# Mutating a minibinder against an ABM domain protein

A tryptophan on a β-strand, beside a helix bearing lysine and arginine, marks this site on an ABM domain-containing protein from Desulfobacterales. The starting design was a 70-residue minibinder. All structures and binding outcomes were computational predictions, and none was measured.

Target: MQWTEIIHVRAFSQDFRERALEEAQELSLTGAPEALEAITLWRRSDLPTDLNIVLRWSEQQDQQAHSSVGLQLAKSFSRFGWVSHSMWSDPKGIGKTDHAKRALNMDDAQEVKLTLP

Starting binder: PNKVEKLIELLKKRGLLSEDLLEELEKWANLDDVEIEKYKFEGVTSVRVSSKDPKPIGDYLSIPIGEDDQ

Structure prediction before any mutation:
């Protein structure tokens, strides 16, 4: 079961967001748990201080709320601003490029390219 | 005052309380069983706000309170 871990950074300024992004771009999956499939980085389009670091997990073995990777990232990136950390599971996808499925239910469609800050 | 209200006062006294942060912390102040933990990581002292209840935006909120201890 896939799940997503989001580290939302609201940086002190746009400059701090860009510095946080530069540091986040140096992140590596080397040495990370095999269940960590990807790290994606998102600038918030309508608020230049905000950055999301999104961890995609293939499964969560024995974690109750947060991964150790996620906790370390949240602690490290707190130097750029304040940080909110959340866990998202059981995605409901419209993401097979089937446009008819995308029109079914907006409550279930919130994972398409949207990041909840 | 509850723990979150005390944190708001601390941040205000240190000049670290923006309107956005205040709005977020006020949502946290409405929760029961809020825990506030001070921690230091890589030279930065921060405060973590968490709760067992459903949370306003994330599972916890982390706020740096300064390397200068000001």
């Amino acid at each position: 079961m896939q799940w997503t871990e989001i580290i939302h950074v609201r940086a002190f300024s746009q400059d701090f967001r860009e510095r946080a992004l530069e540091e986040a771009q140096e992140l590596s999956l080397t040495g990370a748990p095999e269940a960590l499939e990807a790290i994606t980085l998102w600038r918030r389009s309508d608020l230049p201080t905000d950055l999301n670091i999104v961890l995609r997990w293939s499964e969560q073995q024995d974690q109750q709320a947060h991964s150790s990777v996620g906790l370390q990232l949240a602690k490290s990136f707190s130097r750029f601003g304040w940080v909110s950390h959340s866990m998202w599971s059981d995605p409901k996808g419209i993401g097979k490029t089937d446009h008819a499925k995308r029109a079914l239910n907006m409550d279930d469609a919130q994972e398409v390219k949207l990041t909840l800050p | 005052p509850n723990k979150v209200e005390k944190l708001i006062e601390l941040l205000k006294k240190r000049g670290l309380l923006s309107e956005d942060l205040l709005e977020e912390l006020e949502k946290w102040a409405n929760l029961d069983d809020v825990e506030i933990e001070k921690y230091k990581f890589e030279g930065v002292t921060s405060v973590r706000v968490s709760s067992k209840d459903p949370k306003p935006i994330g599972d916890y909120l982390s706020i740096p309170i300064g390397e200068d201890d000001q």

Each variant carried binder mutations and was compared with its parent, the best design up to that point.

## The pairing strand

The binder's third strand paired with the target strand containing Trp82. In p.Gly58Tyr+p.Tyr60Arg+p.Pro64Ile, the original Gly58 had grazed target residues 84–86, Tyr60 had contacted target His66, Leu71, Ala74 and His85, and Pro64 had rested against target Phe12, Ser78, Gly81 and Trp82. Bearing these substitutions, the binder was predicted to bind much less strongly. No reliable pose emerged, possibly because both ends of the strand were disturbed.

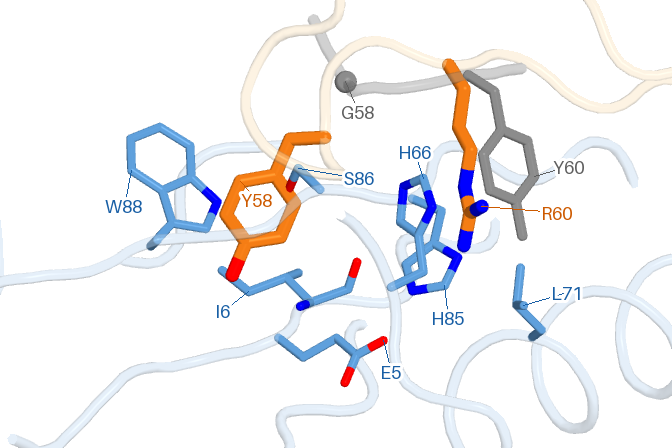
Mutations p.Tyr60Arg and p.Gly58Tyr overlaid on the parent pose near target His66, Leu71 and His85, with old side chains gray, new ones orange and target residues blue. In every panel, a dashed line is a polar contact in that particular model; the description keeps to bonds found in a majority of the models.

Variant p.Asp59Tyr+p.Leu61Trp+p.Ser62Leu replaced an aspartate hydrogen-bonded to target His66, a leucine against target Trp82 and Ser84, and a serine hydrogen-bonded to target Ser78. The combination appeared detrimental to predicted binding. The complex could not be placed with confidence; three larger side chains may have crowded the paired strands.

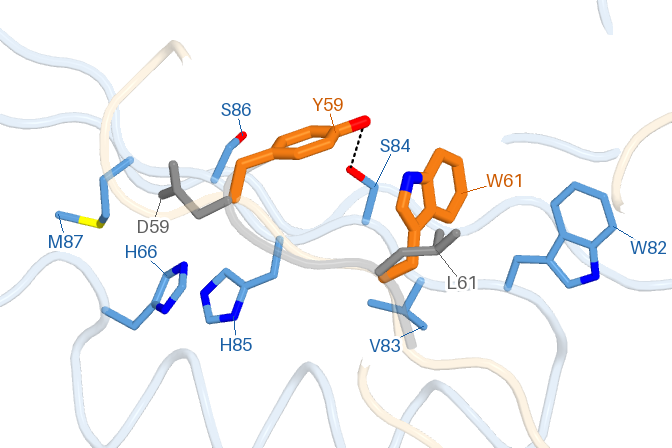
Mutations p.Asp59Tyr and p.Leu61Trp beside target His66, Trp82 and Ser84.

Variant p.Asp59Trp+p.Tyr60Asn+p.Pro64Tyr again removed Asp59 and Tyr60 from target His66 and His85, and Pro64 from target Phe12 and Trp82. These mutations likely made the binder far looser than the parent. With no dependable pose, the loss could not be traced to one residue.

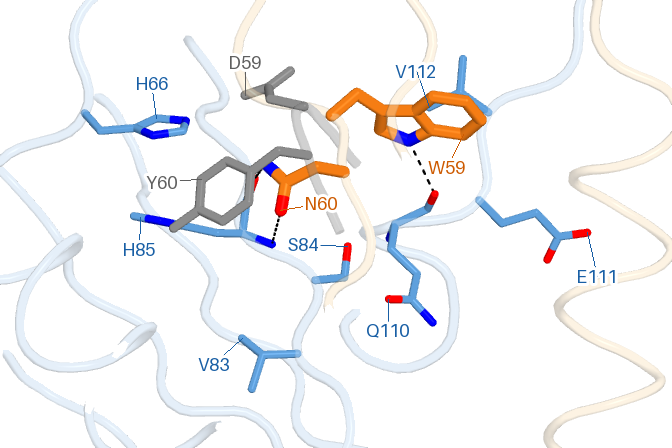
Mutations p.Tyr60Asn and p.Asp59Trp near target His66, Ser84 and His85.

## Between the target's helix and strand

In p.Tyr39Glu+p.Ser46His+p.Asp59Leu, the original Tyr39 had lain against target Lys75 and hydrogen-bonded to target Ser78, which Ser46 only brushed; Asp59 had bonded to target His66. With these substitutions, the binder was expected to bind less strongly. Its placement was uncertain, although lost hydrogen bonds offered a plausible explanation.

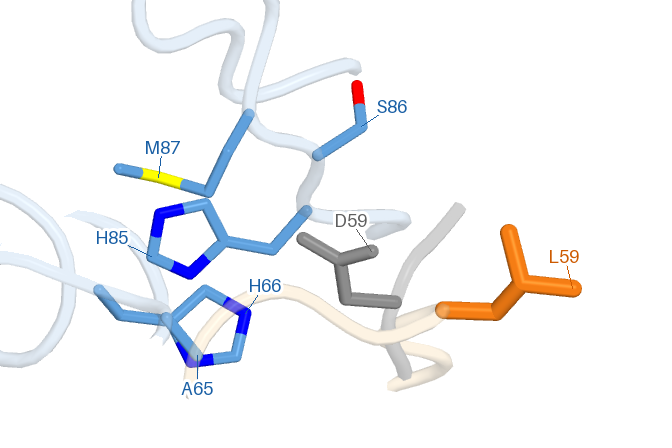
Mutation p.Asp59Leu overlaid on the parent pose near target His66, His85 and Ser86.

The single mutation p.Tyr60Phe removed the hydroxyl from a ring that had contacted target His66, Leu71 and Ala74 and hydrogen-bonded to target His85. It appeared unfavorable for modelled binding. The binder adopted a different pose, with Phe60 against target Thr49, suggesting that the polar link to His85 had helped position this parent.

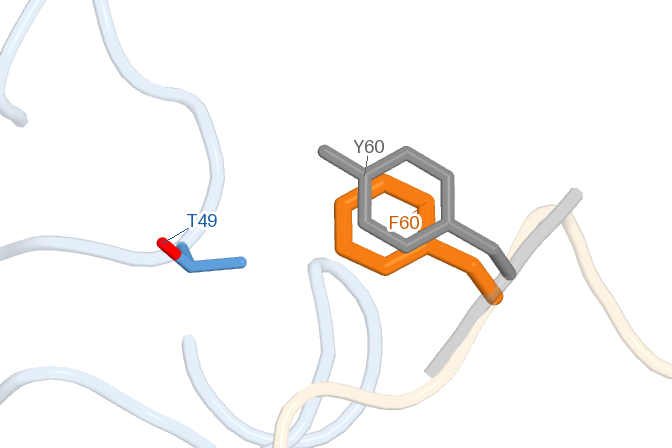
Mutation p.Tyr60Phe near target Thr49, with the parent laid onto the variant's pose.

Variant p.Asn30Lys+p.Tyr60Leu+p.Ser62Tyr changed Asn30, which had no steady contact, Tyr60, which bonded to target His85, and Ser62, which bonded to target Ser78. It likely made the binder far tighter, and became the parent. Leu60 kept contact with target His66 and backbone pairing with His85. Tyr62 packed against target Ala74, Lys75, Val83 and His85 and hydrogen-bonded to His85, while Lys30 made no lasting contact and Asp59 left target His66. Tyrosine apparently took over the His85 anchor from a position bridging helix and strand, although no mutation was isolated.

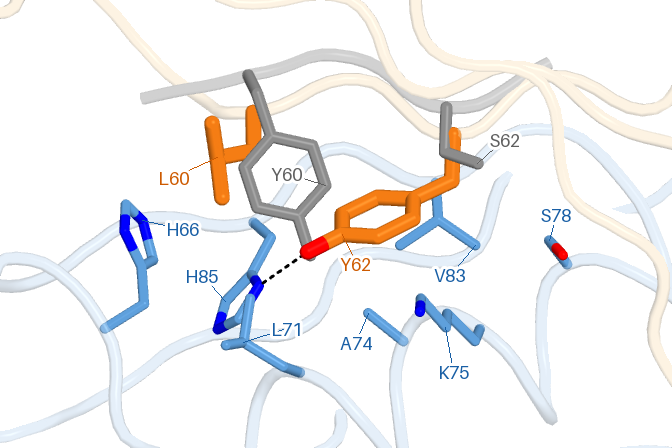
Mutations p.Ser62Tyr and p.Tyr60Leu among target His66, Ala74, Lys75, Val83 and His85.

In p.Tyr39Glu+p.Glu42Asp+p.Asp59Gln, Tyr39 had engaged target Lys75 and Ser78, Glu42 had packed and formed a salt bridge with target Arg79, and Asp59 had by now bonded to target Ser84. So substituted, the binder was predicted to bind much more weakly. Glu39 and Asp42 formed salt bridges with Lys75 and Arg79, respectively, and Gln59 kept the Ser84 bond. Charge pairing evidently did not replace the lost packing and the Tyr39 hydrogen bond.

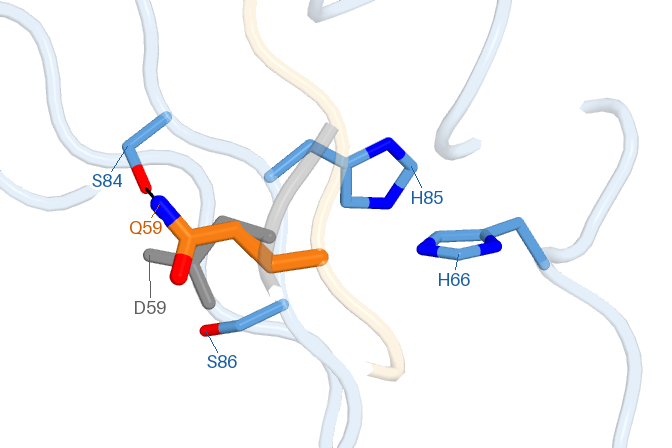
Mutation p.Asp59Gln beside target His66, Ser84, His85 and Ser86.

## The aromatic patch and adjoining strand

Variant p.Asp20Tyr+p.Phe41Ile+p.Pro64Ser replaced an aspartate salt-bridged to target Arg10, a phenylalanine against target Ser76 and Arg79, and a proline against target Phe12, Gly81 and Trp82. The set appeared strongly detrimental to computed binding. Tyr20 lay against Arg10 and Trp82 without the salt bridge, and Ile41 touched target Lys75 and Arg79. Ser64 kept Phe12 and gained a backbone bond to Gly81 but lost Trp82. Reduced nonpolar cover of the tryptophan may have contributed.

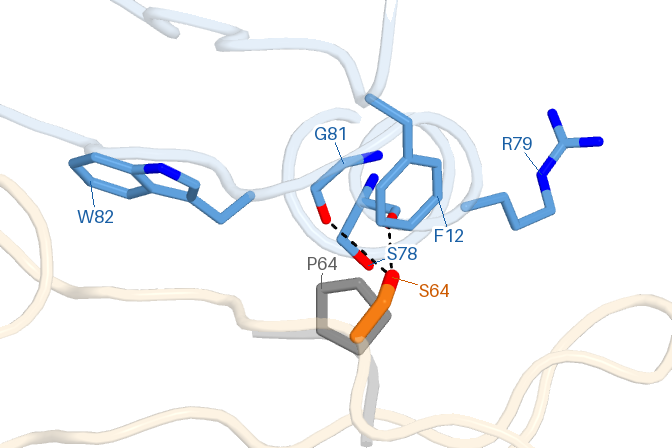
Mutation p.Pro64Ser beside target Phe12, Gly81 and Trp82.

Variant p.Asp53Lys+p.Pro54Arg+p.Asp59Asn altered two loop residues without steady target contacts and the aspartate bonded to target Ser84. It likely loosened binding greatly relative to the parent. No trustworthy pose resulted. Added positive charge or loss of the rigid proline may have unsettled the loop leading into the pairing strand.

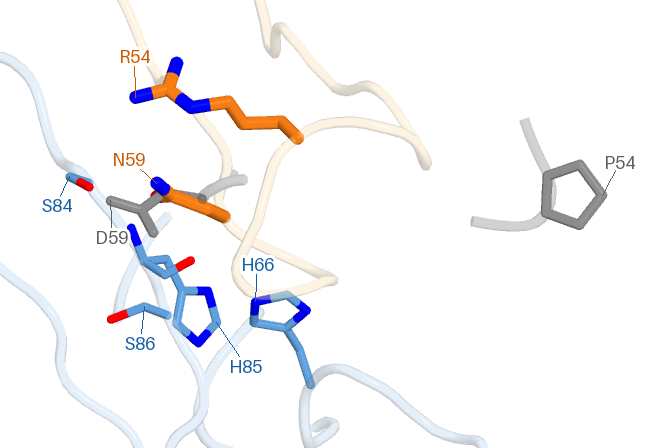
Mutations p.Asp59Asn and p.Pro54Arg overlaid on the parent pose, with target His66, Ser84 and Ser86.

In p.Leu60Trp+p.Leu61Phe+p.Ile63Glu, Leu60 had touched target His66, Leu61 had covered target Trp82 and Ser84, and Ile63 had skimmed Trp82. Carrying these substitutions, the binder was expected to bind far less strongly. The pose was unresolved; larger rings and a charge near the tryptophan may have hindered strand pairing.

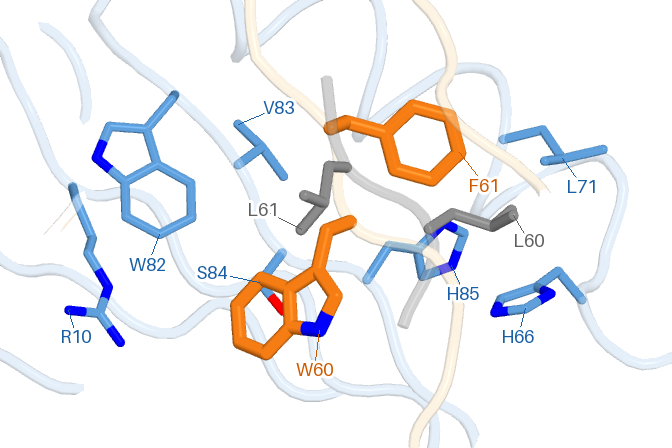
Mutations p.Leu61Phe and p.Leu60Trp overlaid on the parent pose near target His66, Trp82 and His85.

Variant p.Leu21Lys+p.Ser46Ala+p.Leu60Phe changed residues that had contacted target Trp82, Ser78 (marginally) and His66, respectively. It appeared harmful to predicted binding. Lys21 and Ala46 retained those contacts, and Phe60 additionally reached target Leu71. Binder Leu17 and Leu25 replaced Asp20 and Glu24 against Trp82, suggesting that the binder's helix had shifted, perhaps to accommodate the lysine's charge.

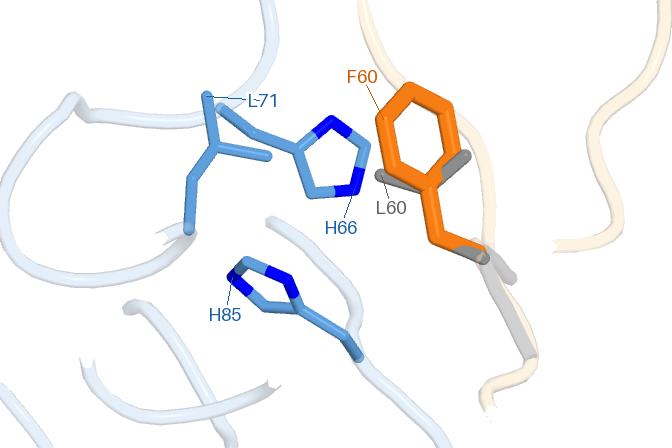
Mutation p.Leu60Phe beside target His66, Leu71 and His85.

## The helix-facing sheet and binder loops

Mutation p.Tyr39Phe removed only the hydroxyl of the tyrosine that lay on target Lys75 and bonded to target Ser78. It likely made the binder much looser than the parent. Phe39 still touched Lys75, and binder Ser46 took up a bond to Ser78. The loss nevertheless implied that the bond from Tyr39 itself mattered.

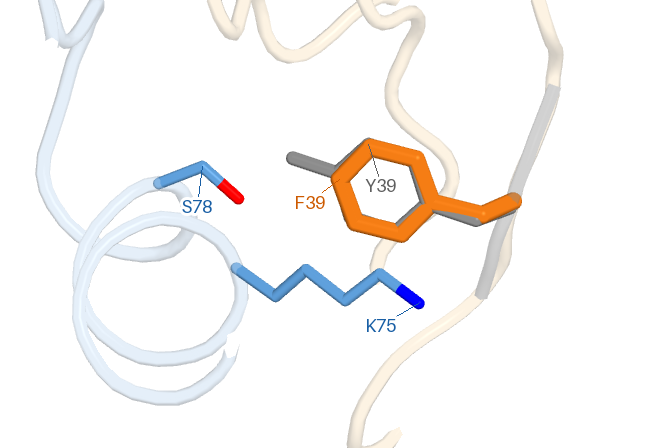
Mutation p.Tyr39Phe beside target Lys75 and Ser78.

In p.Ser18Asn+p.Leu21Val+p.Phe41Tyr, Ser18 had grazed target Trp82, Leu21 had packed against it, and Phe41 had met target Ser76 and Arg79. With these changes, the binder was modelled as binding much less strongly. Val21 and Tyr41 kept the same partners, while Asn18 and binder Asp20 lost Trp82. Thinner packing there was possible, but the contacts hardly explained so large a loss.

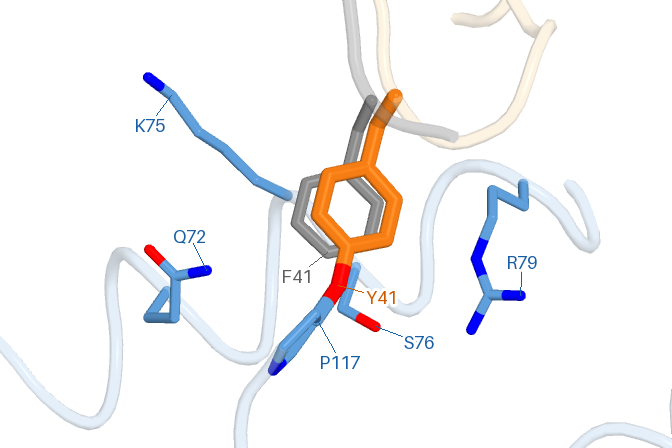
Mutation p.Phe41Tyr near target Lys75, Ser76 and Arg79.

Alone, p.Asp59Asn neutralized the aspartate bonded to target Ser84. It appeared inconsequential for predicted binding, and the parent was retained. Asn59 kept the bond and touched target Ser86. The charge thus seemed dispensable, pointing to positions 53 and 54 for the earlier loop variant's loss.

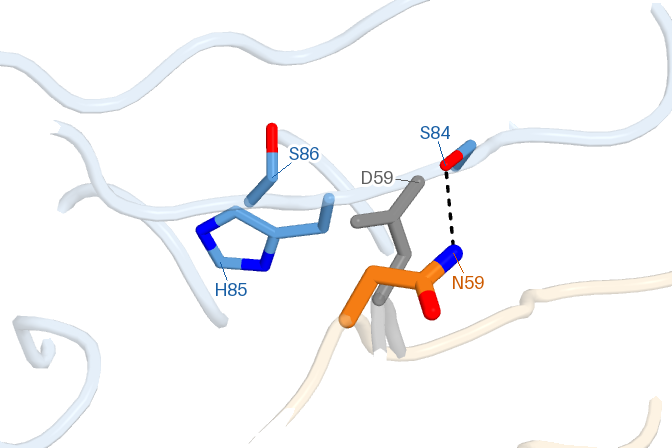
Mutation p.Asp59Asn beside target Ser84, His85 and Ser86.

Variant p.Phe41Val+p.Asp59Asn+p.Gly66Thr replaced the ring against target Ser76 and Arg79, the aspartate at target Ser84, and a loop glycine without steady contacts. It likely made the binder tighter, and was carried forward. Val41 packed against target Lys75 and Arg79, Asn59 kept its bond, and Thr66 made no stable contact. Because p.Asp59Asn alone had been neutral, the gain probably involved Val41, whose branched side chain suits a strand, or Thr66.

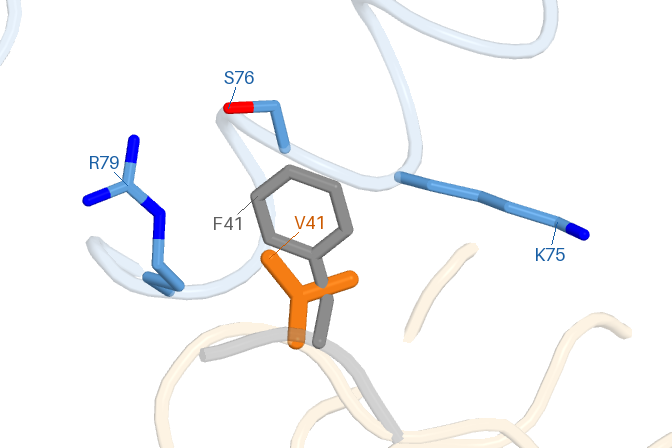
Mutation p.Phe41Val beside target Lys75, Ser76 and Arg79.

Mutation p.Leu31Asp changed a loop leucine with no persistent target contact. Bearing it, the binder was predicted to bind more strongly and became the parent. Asp31 also stayed clear of the target, but binder Ile57 gained packing against target Trp82 and Ser84, while Asn59 lost its Ser84 bond. The effect was presumably indirect, and the contacts did not reveal its mechanism.

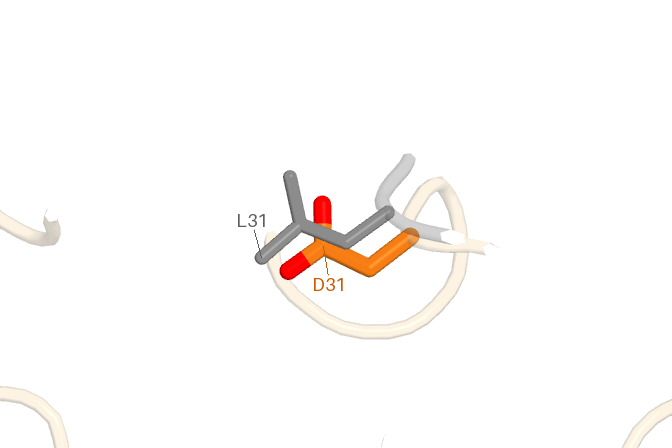
Mutation p.Leu31Asp, with no target residue close enough to be drawn.

## The interface as a whole

The best design carried p.Asn30Lys+p.Leu31Asp+p.Phe41Val+p.Asp59Asn+p.Tyr60Leu+p.Ser62Tyr+p.Gly66Thr. It had a confidently modelled interface and was predicted to bind far more strongly than the starting design.

Best design: PNKVEKLIELLKKRGLLSEDLLEELEKWAKDDDVEIEKYKVEGVTSVRVSSKDPKPIGNLLYIPITEDDQ

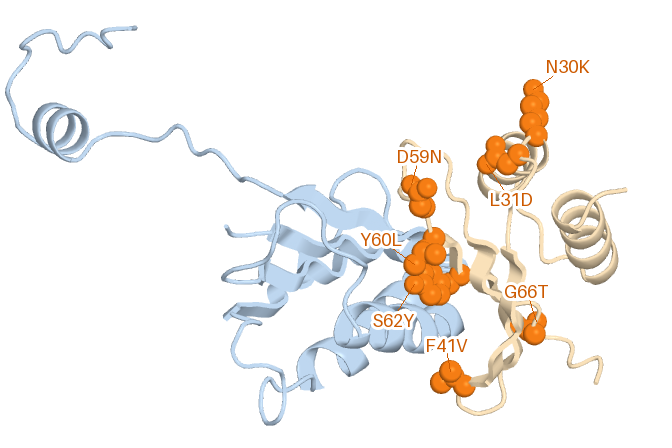
The final complex, with the target pale blue, the binder pale orange and side chains differing from the start as orange spheres.

The predictions favored a binder strand paired with target Val83 and His85, with tyrosines at binder position 62, reaching His85, and position 39, reaching target Ser78. Support was clearest for the Tyr39 hydroxyl. Around target Trp82, they favored the aliphatic Leu21, Ile57, Leu61 and Pro64. Leu60 met target His66, Val41 lay against target Lys75 and Arg79, and Glu42 paired with Arg79. Position 59 accepted aspartate or asparagine.

The predictions disfavored removing a tyrosine hydrogen bond without an equivalent anchor. On weaker evidence from combined mutations, they also disfavored large aromatics at positions 59 and 61, replacing Leu21 or Pro64, placing basic residues at 53 and 54, and trading packing for salt bridges.